The target, a NifU family protein (possibly a single domain of it), has the sequence: MDEVSVAAAVEELRRPLRADGADLVLVRADPRTALVELRLELDGVGCAECILPPERLAEVVADVLRRGIPQEFELVLHDPRIPPA
The starting binder, a 123-residue nanobody, has the sequence: QVQLQESGGGLVQAGGSLRLSCAASGQTSSINSMGWFRQAPGKEREFVALIFLRGGTTYYADSVQGRFTISRDNAETTVYLQMNSLKPEDTAVYYCAARDAITYNISDGFAYWGQGTQVTVSS

Modelled complex:
């Protein structure tokens, strides 16, 4: 897993989210443990229903990342709509 | 819920070999990767090895590359760490850990951990 592929895949996700006032921040890409860690930002959202529910959003994020990253990886998504553990 | 149980730790002389096992039980169908970390006294826990259960892709820390091999069984619920050419520096408690494919609000993604098994390498 390389940083350029991760950054490009994340940027593809950010465009439609920014259109709704959200964003998706790459917290880290760890090639040693094959981890992609993202944080969803909802501060600017005007249309709450335009943002997919947490589980559906995570599936879409994972699917887009898998298209851009050919190696196996795992996703950590920080979603403020999900209560802390 | 997932439980991880390590076995196979012990005392071995430098240059020797040891095989660790980690069996997962419970709701194991959600597990996407399993791996090993280790912690020596007074040190931070460090990554050792990881295997993805579906595709079989493996990752290793630089310090163990070429000496340790992670593998899985056909059922994909048990992983093994074959440790060859052991050095005194490999002495640590070895922890099995597991991740789901998608994890929420856990920074390193490893949601499941075993109790640890002691490996001691004498010179």
């Amino acid at each position: 897993m390389d940083e350029v592929s991760v950054a490009a895949a994340v940027e593809e996700l950010r465009r439609p989210l920014r259109a709704d006032g959200a964003d998706l921040v790459l917290v880290r890409a760890d090639p040693r443990t094959a981890l992609v860690e993202l944080r969803l930002e909802l501060d600017g959202v005007g249309c709450a229903e335009c943002i997919l529910p947490p589980e559906r959003l995570a599936e879409v994020v994972a699917d887009v990342l898998r298209r851009g990253i050919p190696q196996e990886f795992e996703l950590v998504l920080h979603d403020p709509r999900i209560p802390p553990a | 819920q997932v439980q991880l149980q390590e076995s196979g730790g012990g005392l071995v002389q430098a240059g020797g070999s040891l095989r660790l096992s980690c069996a997962a039980s419970g709701q194991t169908s959600s597990i996407n990767s399993m791996g090993w970390f280790r912690q020596a006294p007074g040190k931070e826990r460090e990554f050792v090895a990881l295997i993805f259960l579906r595709g079989g892709t493996t990752y290793y820390a630089d310090s163990v590359q070429g000496r340790f091999t992670i593998s899985r069984d056909n059922a994909e619920t048990t992983v093994y760490l074959q440790m060859n050419s052991l050095k005194p520096e490999d002495t640590a408690v070895y922890y099995c850990a597991a991740r789901d494919a998608i994890t929420y609000n856990i920074s390193d993604g490893f949601a499941y951990w075993g109790q640890g098994t002691q490996v001691t390498v004498s010179s």

NifU-type proteins are generally associated with iron-sulfur cluster assembly. Numbering is sequential along each chain and follows no antibody scheme. All structures and outcomes below are a prediction model's reading of the interface; none was measured at the bench.

The modelled site combined a strand edge (E74 to H78), a small helical patch (A58, A62) and nearby loops. The binder's CDR3 ran along the strand, with A101, T103 and N105 forming backbone hydrogen bonds to L75 and L77, while I102 and Y104 packed against the helix. Its CDR2 covered T33, A34 and the E72 to E74 stretch, and R99 formed a salt bridge with E74. Acidic target residues were prominent, with R28 and R32 as basic exceptions. This starting design was the first reference.

## G55K with N105F

The first variant carried mutations in two loops. In CDR2, G55 made a backbone hydrogen bond to E72. In CDR3, N105 shared backbone hydrogen bonds with L77, and its side chain reached the backbone of D79 and I82. Against the reference, G55K with N105F likely lost on binding, and the reference was kept. Neither new residue was placed with confidence. Phenylalanine cannot replace asparagine's side-chain hydrogen bonds, which may have contributed, but the two mutations were not separated.

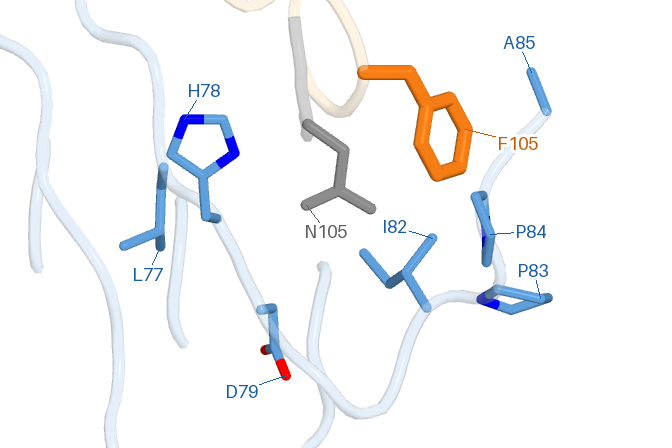
Close-up of N105F near target residues L77, H78, D79 and I82, with the old side chain gray, the new one orange and the target blue. Each close-up shows one of several predicted models, with close polar atoms joined by dashes; the discussion ignores those that don't recur across predictions.

## L50P with S107N

L50, in CDR2, packed on T33 of the target. S107, late in CDR3, made a backbone hydrogen bond to R28. From what the model says, L50P with S107N likely diminished binding, so the reference stood. The model gave no trustworthy position for either replacement. Proline is smaller than leucine and restricts the backbone, a possible cause, though the effect of S107N could not be told apart from it.

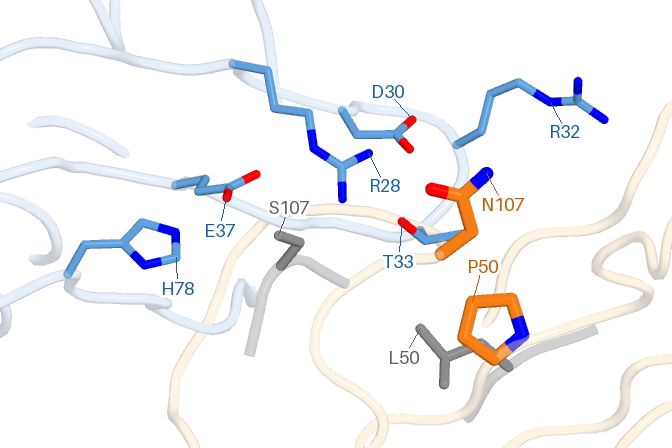
Close-up of S107N and L50P, laid onto the earlier design's pose, with target residues R28, T33, E37 and H78.

## I102R

I102, in CDR3, packed on A58, A62 and L75, a small nonpolar patch. This variant changed that residue alone. With I102R, the binder was expected to bind less tightly, and the reference was unchanged. The arginine's contacts could not be assigned reliably. The likely reason is that a long, charged side chain suits a nonpolar patch poorly.

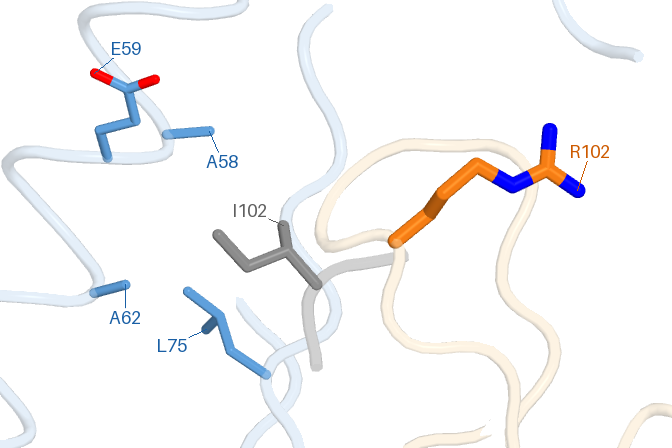
Close-up of I102R with target residues A58, E59, A62 and L75.

## I102W with T103D

The same isoleucine was next replaced by tryptophan, together with a mutation at its neighbor. T103 shared backbone hydrogen bonds with L75 and L77. Against the target, the I102W and T103D variant was predicted to perform worse than the reference, which was retained. No dependable pose emerged for either residue. Tryptophan is nonpolar enough for the patch but much larger than isoleucine, so crowding is plausible; T103D may equally have been responsible.

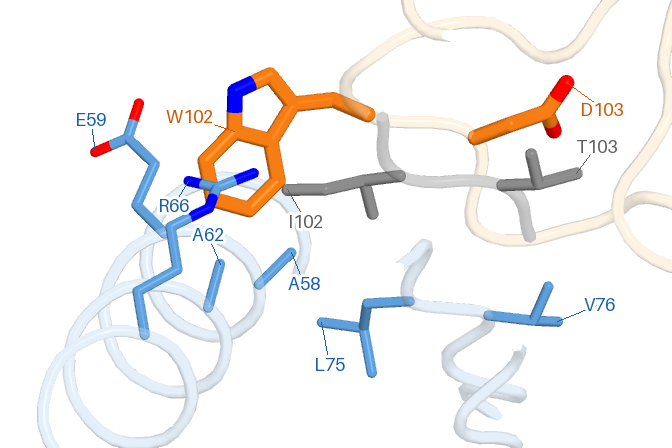
Close-up of I102W and T103D with target residues A58, A62, L75 and V76.

## F52Y with T57S

Both mutations lay in CDR2. F52 packed on A34, E72, F73 and E74, while T57 contacted E72 and hydrogen-bonded to it through both backbone and side chain. Against the reference, F52Y with T57S likely lost on binding, and the design was not carried forward. The new contacts remained unresolved. Each mutation was chemically mild, adding a hydroxyl at one site and removing a methyl at the other, and the contacts do not explain the result.

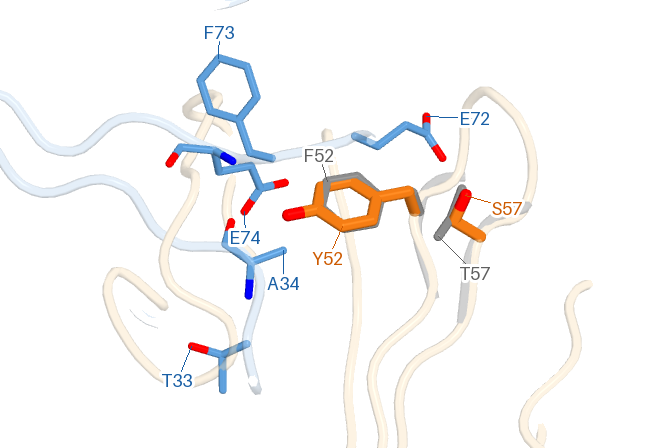
Close-up of F52Y and T57S, laid onto the earlier design's pose, with target residues A34, E72, F73 and E74.

## A101P

A101, in CDR3, shared a backbone hydrogen bond with L75. This variant placed a proline there and changed nothing else. From what the model says, A101P likely enhanced binding, and the variant became the new reference. The hydrogen bond with L75 was retained, while Y59 of the binder lost its hydrogen bond to the backbone of E72. Since no contact was gained, the benefit may have come from proline's rigidity holding the loop in shape, although the contacts cannot show this.

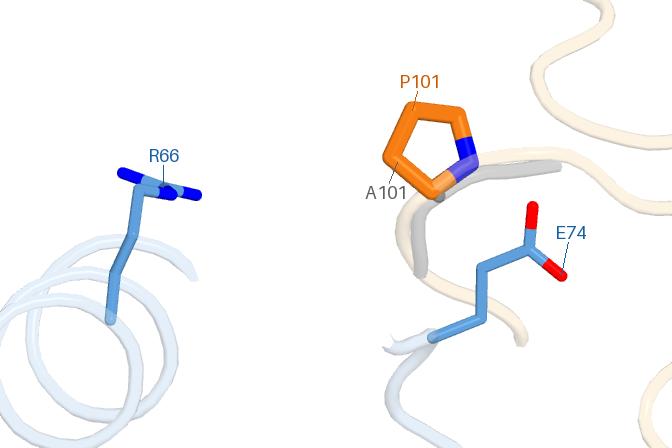
Close-up of A101P with target residues R66 and E74.

## S107P

With P101 in place, the next mutation fell on S107, whose backbone hydrogen-bonded to R28. With S107P, the binder was expected to bind less tightly, and the reference remained the A101P design. P107 made no steady contact with the target, although the neighboring D108 gained a salt bridge with R28. The new ion pair apparently did not make up for what was lost.

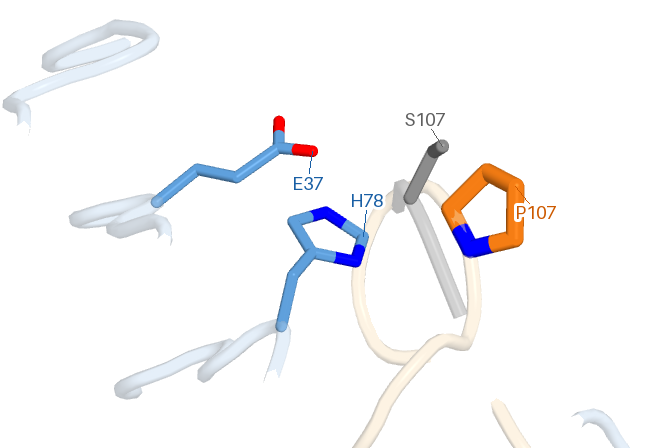
Close-up of S107P with target residues E37 and H78.

## I106N with S107G

I106 made only slight contact with V76 and H78, and S107 again supplied its backbone hydrogen bond to R28. Both were mutated. Against the target, the I106N and S107G variant was predicted to perform far worse than the reference, which was kept. Neither side of the change yielded a reliable pose. Glycine probably made the end of the loop more flexible, and asparagine gave up nonpolar character, but their shares in the loss are unknown.

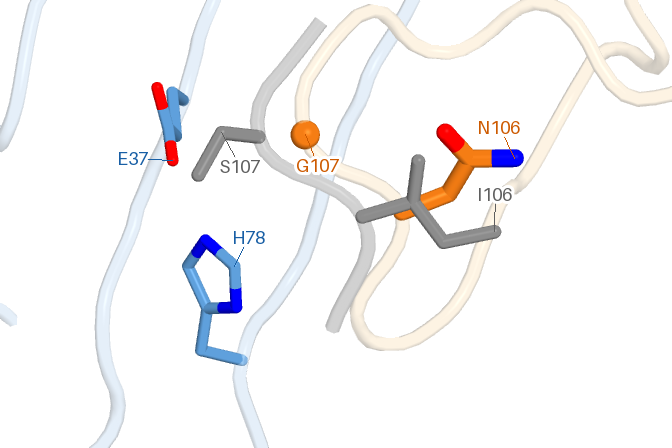
Close-up of S107G and I106N with target residues E37 and H78.

## N105K with D108M

N105 still shared its backbone hydrogen bonds with L77 and reached the backbone of D79 and I82 through its side chain. D108 lay at the margin of R28, L35 and V76. Against the reference, N105K with D108M likely lost heavily on binding, and it was set aside. The model did not settle on contacts for either new residue. D108M removed a negative charge near R28, a plausible cost, but N105K may have mattered as much.

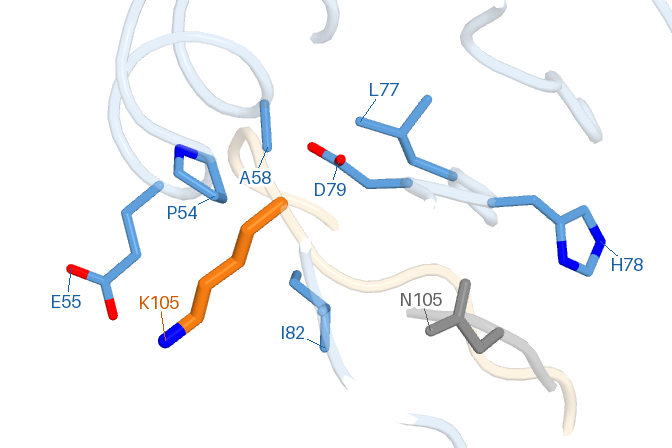
Close-up of N105K, laid onto the earlier design's pose, with target residues E55, L77, D79 and I82.

## Y104W with S107L

Y104, in CDR3, packed on A58, L77 and I82, and S107 contacted R28 through its backbone. From what the model says, Y104W with S107L likely diminished binding by a wide margin, leaving the reference in place. Positions for both side chains were too uncertain to interpret. Tryptophan's greater bulk may have been hard to fit, but the pairing with S107L leaves the cause open.

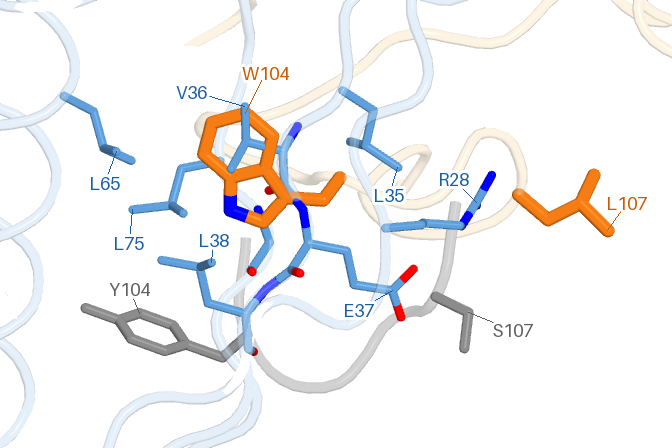
Close-up of Y104W and S107L, laid onto the earlier design's pose, with target residues R28, E37, L75 and V76.

## Y104F

Here Y104 was mutated alone, removing only its hydroxyl and keeping the aromatic ring that packed on A58, L77 and I82. With Y104F, the binder was expected to bind much less tightly, so the reference did not change. F104 could not be placed confidently. The original contacts were packing contacts that phenylalanine could in principle make, so they do not account for so large a loss.

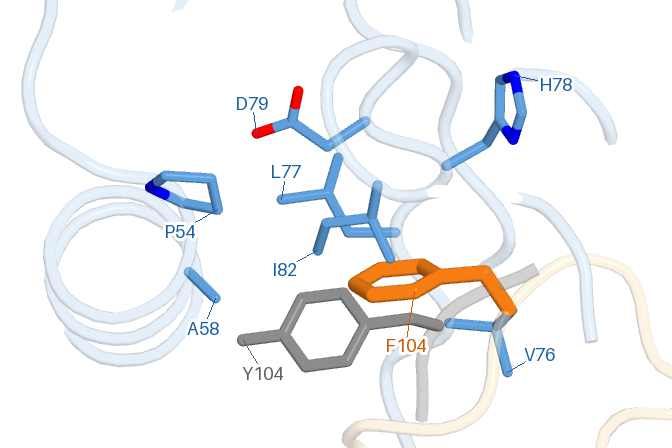
Close-up of Y104F with target residues A58, L77, D79 and I82.

## F52M

F52, in CDR2, still packed on A34, E72, F73 and E74. This variant exchanged its ring for methionine's flexible chain. Against the target, the F52M variant was predicted to perform far worse than the reference, which was retained. The methionine's contacts were not defined. Loss of the rigid aromatic surface is a possible reason in this background.

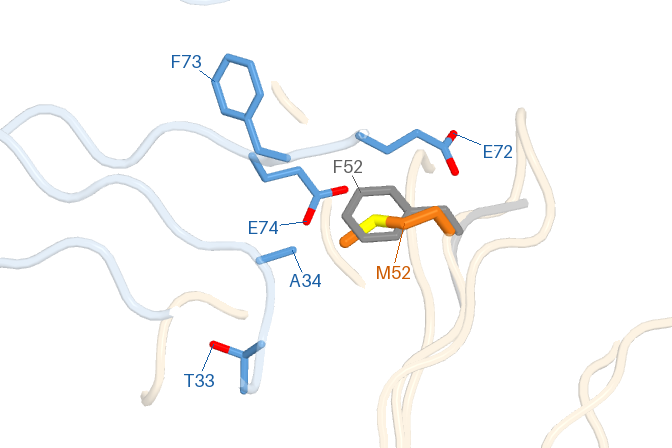
Close-up of F52M, laid onto the earlier design's pose, with target residues A34, E72, F73 and E74.

## I102W with S107H

Tryptophan was tried again at I102, which packed on A58, A62 and L75, now with histidine at S107, the residue whose backbone hydrogen-bonded to R28. Against the reference, I102W with S107H likely lost on binding, and by a large margin. The reference was carried on. Once more the model offered no firm pose. Excess bulk at position 102 would fit this result, but S107H was a second possible cause.

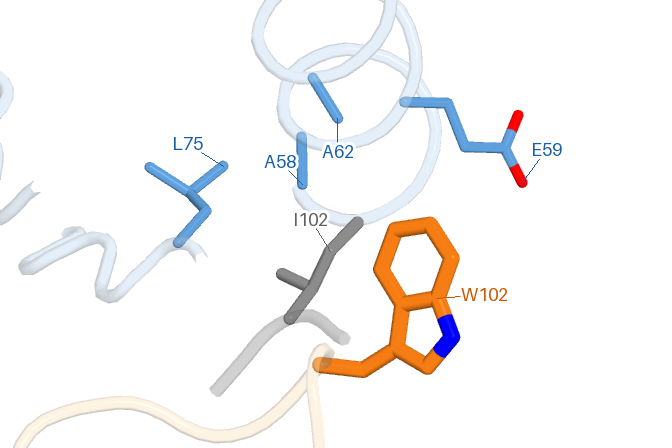
Close-up of I102W, laid onto the earlier design's pose, with target residues A58, E59, A62 and L75.

## Y104F with S107P

This variant joined two mutations already tried singly. Y104 packed on A58, L77 and I82; S107 made its backbone hydrogen bond to R28. From what the model says, Y104F with S107P likely enhanced binding, and the pair entered the reference. F104 packed on P54 and E55 as well as A58, L77 and I82. P107 only grazed E37 and H78, while D108 gained a salt bridge with R28 despite lying close to the like-charged E37. Because each mutation alone was predicted to be harmful, the gain appears to belong to the combination, perhaps through the broader nonpolar packing of F104.

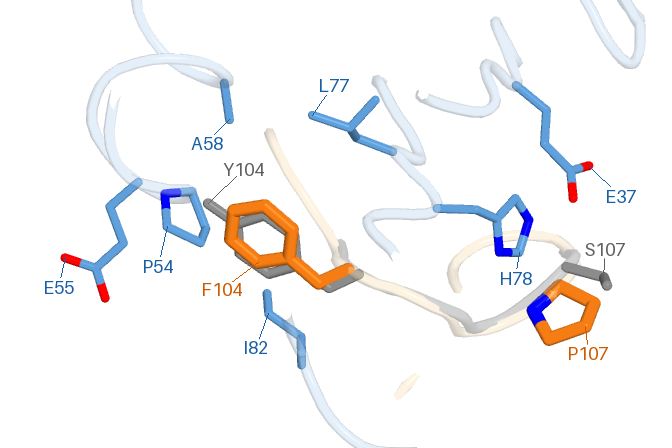
Close-up of Y104F and S107P with target residues P54, E55, A58, L77 and I82.

## F52M with D100A

F52M returned in this new background, accompanied by a mutation at D100, a CDR3 residue lying just within reach of E74. F52 packed on A34, E72, F73 and E74. With F52M and D100A, the binder was expected to bind far more tightly, and the variant became the reference. M52 kept contact with A34, E72 and E74, and A100 still lay near E74. Y60 gained a backbone hydrogen bond to R32, and D62 a salt bridge with it, while the hydrogen bonds from G55 and T57 to E72 were lost. Removing a negative charge near E74 may have eased repulsion, but D100A was never tested alone.

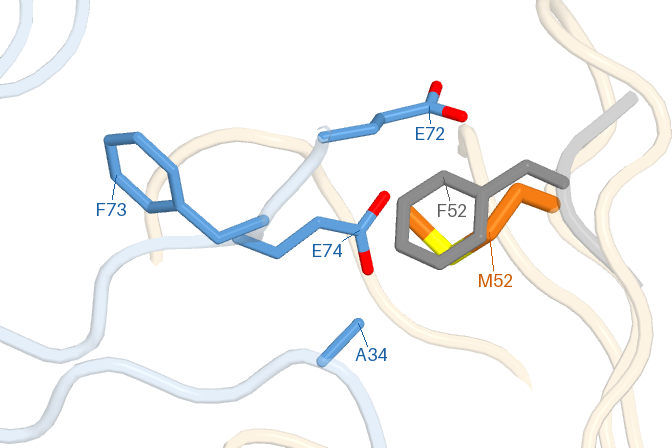
Close-up of F52M with target residues A34, E72, F73 and E74.

## N32V with A100T

N32, in CDR1, hydrogen-bonded to E72 and E74 in the current reference, and A100 lightly touched E74. Against the target, the N32V and A100T variant was predicted to perform far worse than the reference, which stood. V32 packed on E74 but made no hydrogen bond, and T100 touched E74 as lightly as alanine had. R99 gained packing on L35, while P107 lost its packing on H78. Valine cannot satisfy the acidic side chains as asparagine can, a likely contributor, although A100T was changed at the same time.

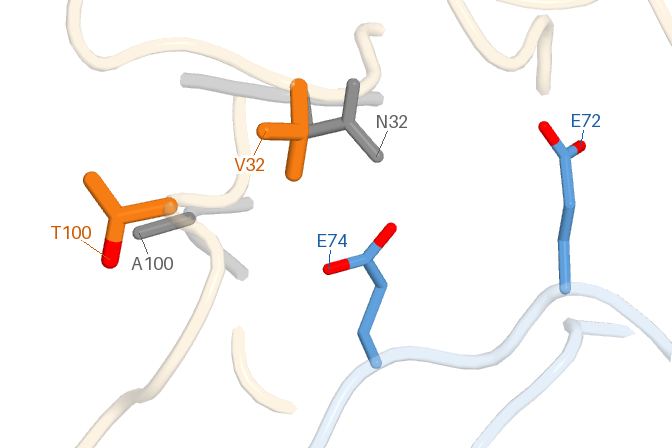
Close-up of N32V and A100T with target residues E72 and E74.

## The final design and what the target favors

The best predicted design was therefore the F52M and D100A variant, which also carried A101P, Y104F and S107P. It was computed to be far better than the starting nanobody, with a confident interface. Its sequence is: QVQLQESGGGLVQAGGSLRLSCAASGQTSSINSMGWFRQAPGKEREFVALIMLRGGTTYYADSVQGRFTISRDNAETTVYLQMNSLKPEDTAVYYCAARAPITFNIPDGFAYWGQGTQVTVSS

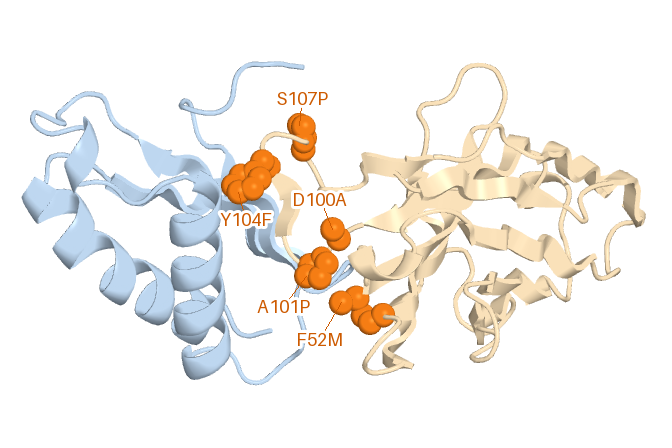
The whole final complex, with the target pale blue, the binder pale orange and the side chains that differ from the start shown as orange spheres.

The predictions favor a CDR3 that follows the target strand through backbone hydrogen bonds to L75 and L77, with proline at 101, the one beneficial mutation seen in isolation. Position 102 favors a compact nonpolar side chain against A58, A62 and L75: arginine alone was harmful, and tryptophan failed in both of its pairings. Asparagine at 105 is best kept for its side-chain hydrogen bonds to the backbone of D79 and I82, though both replacements came with other mutations.

Other positions depended on their surroundings. F104 and P107 were favorable together but not singly, and five other pairings or single changes at 104 or 107 also lost. M52 was unfavorable alone, yet part of the largest gain once F104, P107 and A100 were present. A mutation that fails in one background may therefore deserve another trial in a different one.

Charge deserves the same care. Near E72 and E74, the predictions favor a polar partner such as N32 and the basic R99, and probably disfavor an extra acid such as D100. Near R28 and R32, acids fit, as D108 and D62 suggest. What to avoid, on this evidence, is charge or excess bulk against the small helical patch, and the loss of polar groups that face the target's acids or its exposed backbone.